Nanobody design against a tail-collar fiber protein

The binder covered a highly charged patch of a tail-collar fiber protein, where a strand rich in arginine and lysine lay beside acidic loops. The binder was a 113-residue nanobody, and both chains are numbered sequentially as shown, without antibody-specific numbering. All structures and binding outcomes here were computed, not measured in an experiment.

Target sequence: MAIEAVVVTAFREKIAAHLAGKGTLKPIRFMAFGVGGHDSDGNPIMPAEGQTALKDERLRKELSVITQEDTLSVTGTGVIEKAEMVDMALSEAGLLDADGELVAVKNFAPKIKEADERYECSMLVRF

Starting nanobody: EVQLVESGGGVVQPGGSLRLSCVASRIIVSRHNMAWYRQTPGNQRDWLATIFSAGDLSYADSVKGRFTVSRDNAKNTVYLQMNSLRPEDTALYYCRDENRHYWGQGTLVTVSS

In the starting model, the nanobody's CDR2 lay along target residues E57 to R60, while CDR3 reached the target's R60, T52, D99 and E101. Framework residues Y37, W47 and W103 also touched the target. Each variant was built on the best design so far, called the working design, and compared with it.

1. Introducing T50D in CDR2 with R96E and E98T in CDR3 greatly impaired predicted binding. Binder R96 had hydrogen-bonded to the backbone of target D99 and formed a salt bridge with target E101. Binder E98 had paired with target R60, which T50 only grazed. The variant could not be placed reliably, so its new contacts were unknown. Removing both salt bridges and pointing a glutamate at an acidic loop probably contributed.

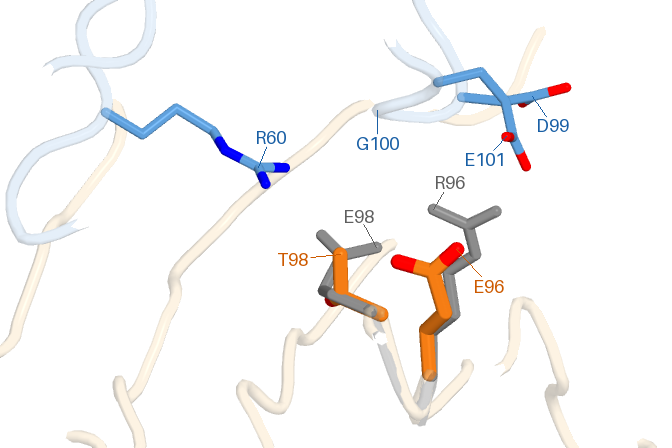
R96E and E98T overlaid on the earlier pose near target R60, D99, G100 and E101, with old side chains gray, new ones orange and target residues blue. Throughout, dashed lines are the polar contacts of just the one model drawn; some don't hold up in repeat predictions, and the text doesn't count them.

2. With R100N and H101K in CDR3, predicted affinity was similar to that of the working design. Position 100 made no lasting contact as either residue. Binder H101 had hydrogen-bonded to target T52 and E101 and rested against the latter. Lysine kept that packing, bonded to the T52 backbone and gained a salt bridge with target E101, apparently a roughly even trade. The starting design stayed in place.

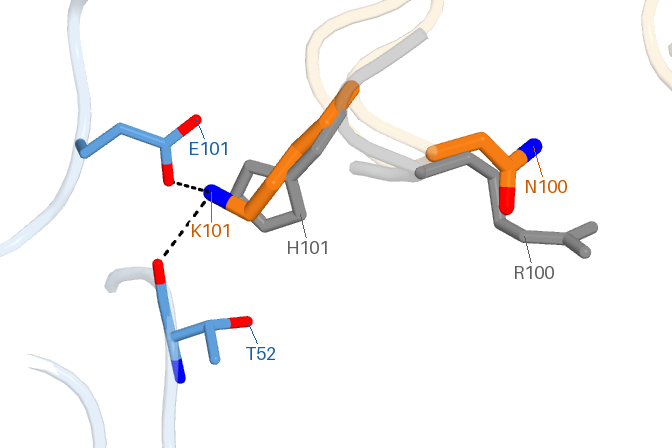
H101K and R100N, with target T52 and E101.

3. R100Y with H101G placed the variant far below the working design in predicted binding. Tyrosine at 100 found no steady partner, and glycine at 101 lost all of the histidine's contacts with target T52 and E101. That loss was the likelier cause, although glycine's flexibility or tyrosine's bulk could also have disturbed CDR3.

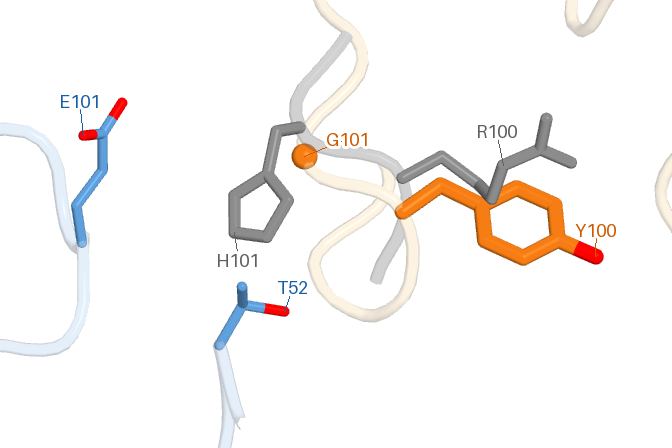
H101G and R100Y, with target T52 and E101.

4. Modelled binding deteriorated sharply after N99T and H101K, and no dependable pose emerged. Binder N99 had made no steady target contact, while the replacement of H101, beside target T52 and E101, had been tolerated in variant 2. The contacts did not explain the drop. One possibility was that threonine, which branches close to the backbone, altered the shape of CDR3.

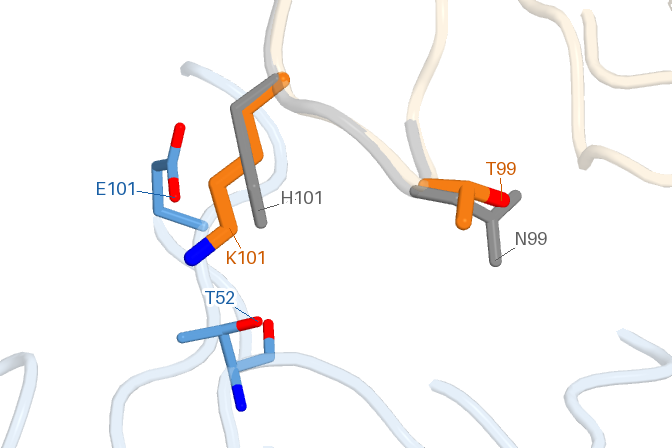
H101K and N99T overlaid on the earlier pose, with target T52 and E101.

5. Combining N33Y in CDR1 with F52Y and S58L in CDR2 severely weakened predicted binding. Binder N33 had only brushed target E57, but F52 had lain across target E57, R58 and L59. Binder S58 had sat against target R60 and hydrogen-bonded to its backbone. Leucine has no side-chain group for such a bond, and three larger residues may have crowded the strand, though the pose was too uncertain to tell.

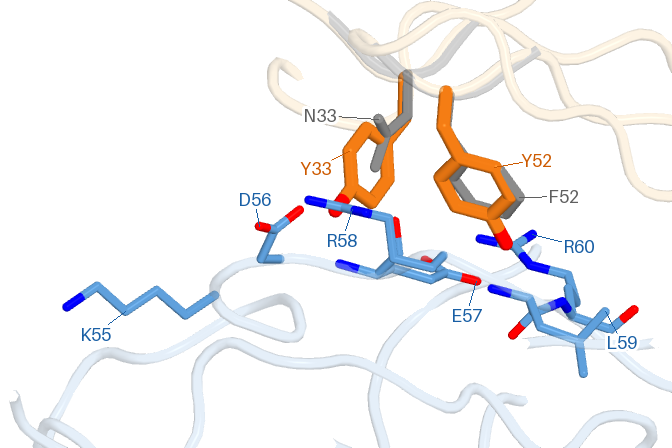
F52Y and N33Y overlaid on the earlier pose, with target K55 through R60.

6. For R96L with E98T, computed affinity was much lower. These changes removed the charges that had paired binder R96 with target E101 and binder E98 with target R60, along with the arginine's bond to the target D99 backbone. The model found no convincing placement. Unlike variant 1, this one added no acid, suggesting that losing the charged pairs was damaging enough.

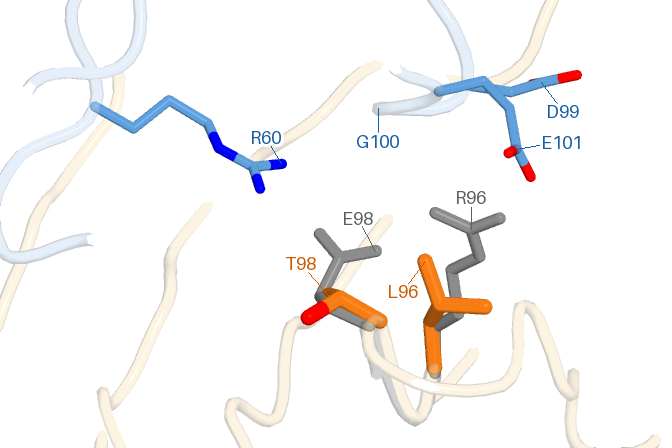
E98T and R96L overlaid on the earlier pose, with target R60, D99, G100 and E101.

7. S53K and D56N in CDR2, together with H101K, ranked above the working design in predicted binding. Binder S53 had made no steady contact, and lysine there just reached target K55. Binder N56 still lay against target R58 but gave up the aspartate's salt bridge. Binder K101 replaced the histidine's hydrogen bonds with a bond to the target T52 backbone and a salt bridge to target E101. Since H101K had brought no gain in variant 2, it could not simply be credited here. All three changes were carried forward.

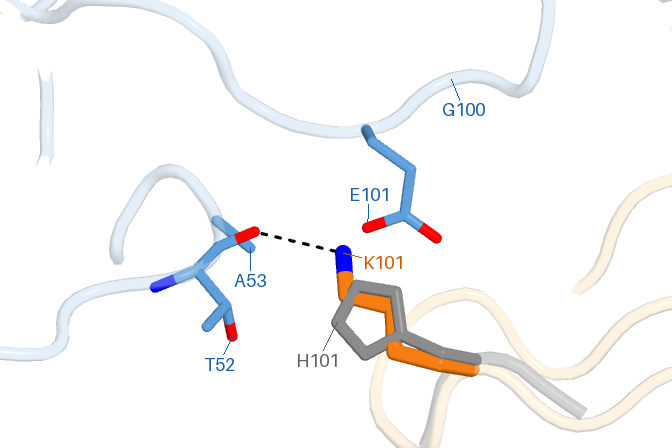
H101K, with target T52, A53, G100 and E101.

8. Predicted binding fell steeply after S58Y and E98K. Both binder positions had engaged target R60, S58 through its backbone and E98 through a salt bridge. No reliable complex was obtained. Lysine would have faced the arginine with a like charge, and tyrosine may have been too large for the serine's place against the strand.

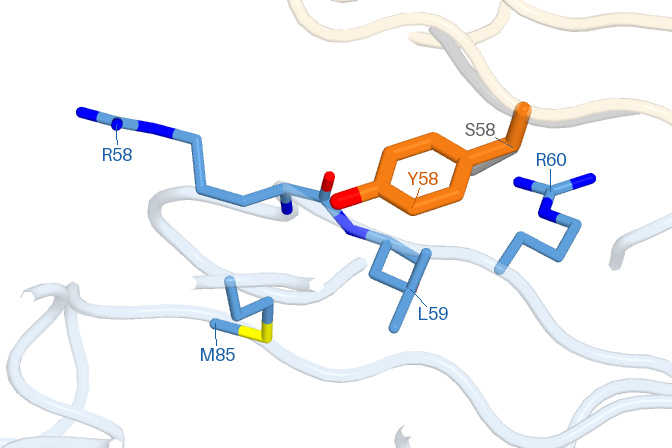
S58Y overlaid on the earlier pose, with target R58, L59, R60 and M85.

9. Introducing T50Q, N56A and K101L badly impaired modelled binding and left the pose unresolved. Binder T50 had been at the edge of target R60, N56 against target R58, and K101 bonded to target T52 and E101. Leucine could supply neither the lysine's charge nor its hydrogen bond, and alanine offered the arginine less surface. Any of the three changes might have contributed.

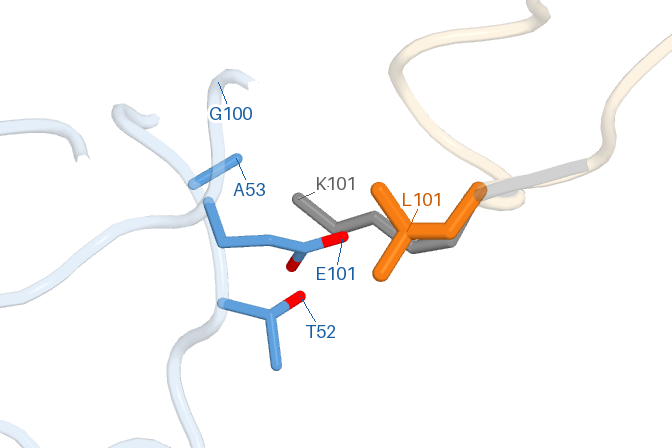
K101L overlaid on the earlier pose, with target T52, A53, G100 and E101.

10. With K53L and R96T, predicted affinity was far lower, and the binder had no well-defined position. Binder K53 had made only slight contact with target K55, whereas R96 had held the target's D99 backbone and E101 side chain. Threonine is short and uncharged, so losing the arginine was the more plausible cause. This time the drop came with binder E98 intact.

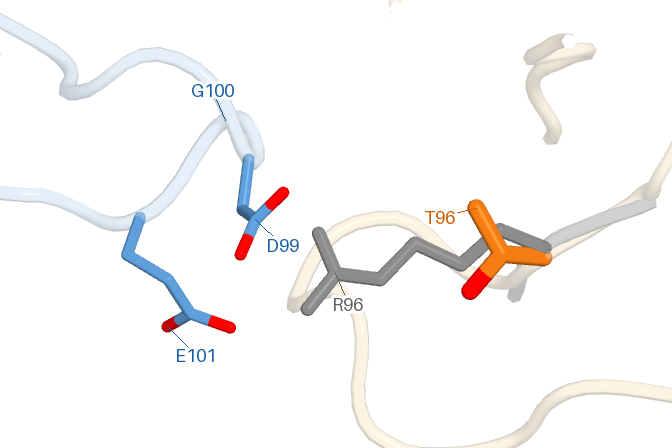
R96T overlaid on the earlier pose, with target D99, G100 and E101.

11. N99Q with R100N came out above the working design in computed binding. Neither CDR3 position touched the target steadily before or after, so direct contacts did not explain the gain. An effect on the loop's shape or overall charge was possible. Both changes joined the working design.

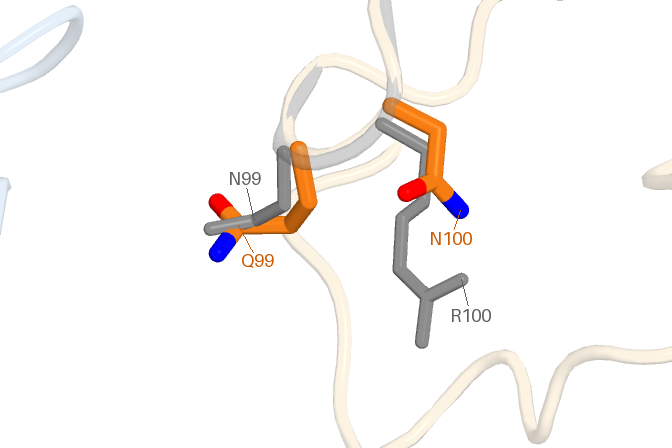
N99Q and R100N, with no target residue close enough to be drawn.

12. Modelled binding worsened greatly after F52K and S58R. The changes removed the binder's aromatic ring from target E57, R58 and L59, and its serine from the backbone of target R60. The resulting pose was not trustworthy. Two long, positive side chains were probably a poor match for a strand already carrying two arginines.

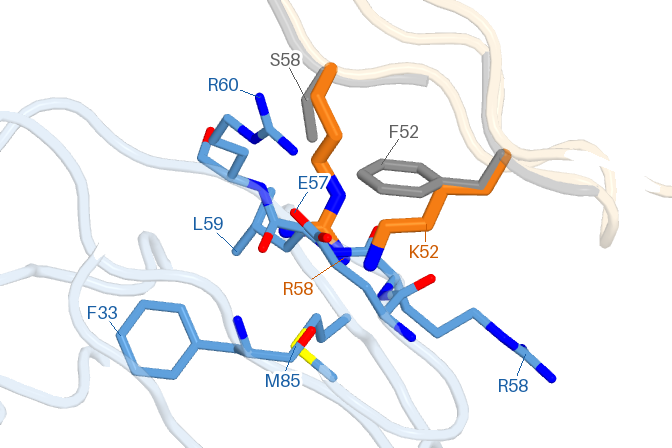
F52K and S58R overlaid on the earlier pose, with target F33, E57, R58, L59, R60 and M85.

13. Restoring two original residues with Q99N and K101H had essentially no effect on predicted binding. Position 99 still had no steady partner. In the working design, binder K101 had bonded to the target T52 backbone and lain against target E101. Histidine kept the packing and hydrogen-bonded to that glutamate instead. As in variant 2, either residue seemed to serve, and the working design was unchanged.

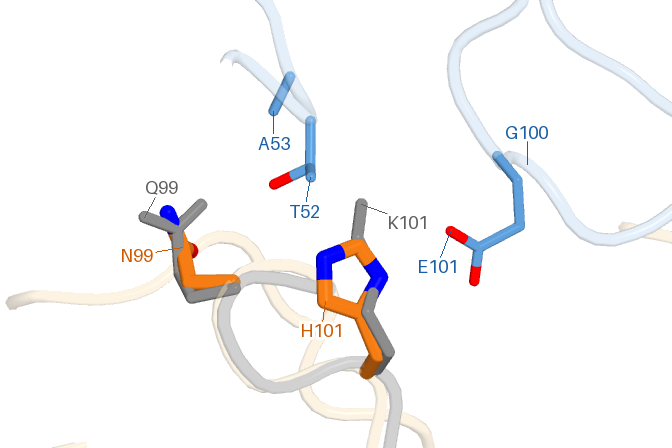
K101H and Q99N, with target T52, A53, G100 and E101.

14. For T50A with S58L, computed affinity was much lower, with no credible pose. Binder T50 had hardly touched target R60, but S58 had hydrogen-bonded to its backbone. Leucine at 58 had now appeared in two sharply weaker variants, which pointed toward a need for serine's small size or hydroxyl, though T50A could not be ruled out.

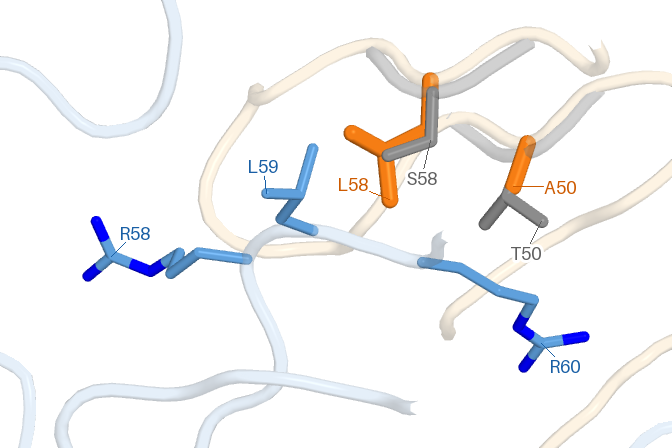
S58L and T50A overlaid on the earlier pose, with target R58, L59 and R60.

15. T50F, F52Y and S58Y put the variant well below the working design in predicted binding, by a large margin. All three enlarged binder residues facing the target strand, where F52 had covered E57 to L59, S58 had bonded to R60 and T50 had skimmed it. The new contacts could not be established. Crowding was a reasonable guess, but the effect of F52Y alone remained unknown.

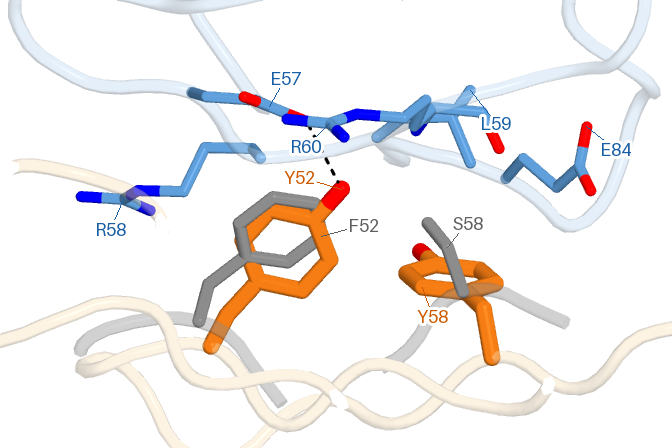
F52Y and S58Y, with target E57, R58, L59, R60 and E84.

16. Predicted binding improved after N56D and E98D. Binder D56 kept the asparagine's packing on target R58 and restored the salt bridge, while the shorter D98 still paired with target R60. Elsewhere, binder Y37 lost its hydrogen bond to target R60, binder Q44 its contact with target P27, and binder K101 its bond to the target T52 backbone. Having an acid at each arginine may have outweighed those losses, though the two changes were not separated. Both were kept.

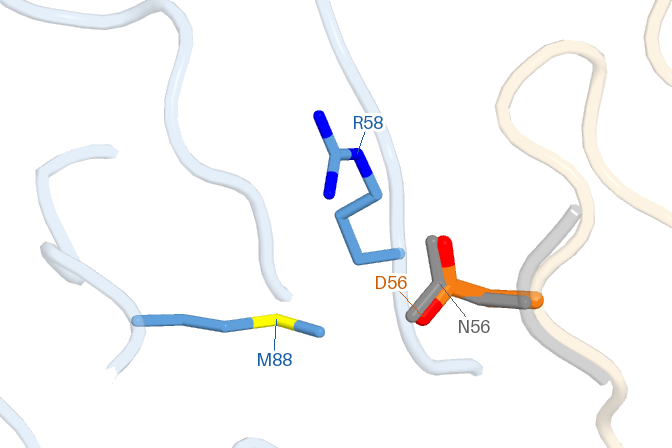
N56D, with target R58 and M88.

Variant 16 was the best design overall, with a confidently modelled interface and far better predicted binding than the start. It carried S53K, E98D, N99Q, R100N and H101K, with position 56 back at its original aspartate.

Final nanobody: EVQLVESGGGVVQPGGSLRLSCVASRIIVSRHNMAWYRQTPGNQRDWLATIFKAGDLSYADSVKGRFTVSRDNAKNTVYLQMNSLRPEDTALYYCRDDQNKYWGQGTLVTVSS

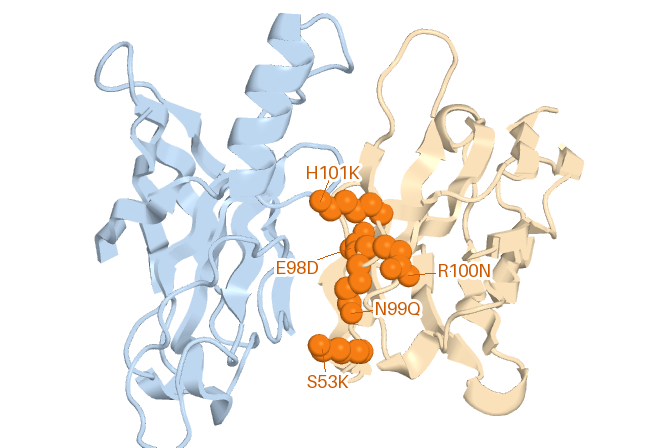
The final complex, with the target pale blue, the binder pale orange and side chains that differ from the start as orange spheres.

The predictions favored a binder that matched this surface charge for charge. At the acidic loop, that meant binder R96 against the target's D99 backbone and E101, with lysine or histidine at binder position 101. At the basic strand, it meant an acid at binder position 98 for target R60. Position 56 ended as aspartate paired with target R58, although asparagine was tolerated.

Along that strand, the models favored phenylalanine at binder position 52 and a small, hydrogen-bonding serine at 58. Binder K53 reached the target K55 backbone in the final model. The framework, never varied, supplied Y37 and W103 against target D99, and W47 against target F30, R60 and E62.

The predictions argued against removing the charges at binder positions 96 and 98, enlarging 58, replacing T50 or F52, or putting glycine or leucine at 101. Positions 99 and 100 also seemed to matter despite lacking steady contacts. Because every variant combined changes, these preferences were inferred from patterns rather than shown one residue at a time.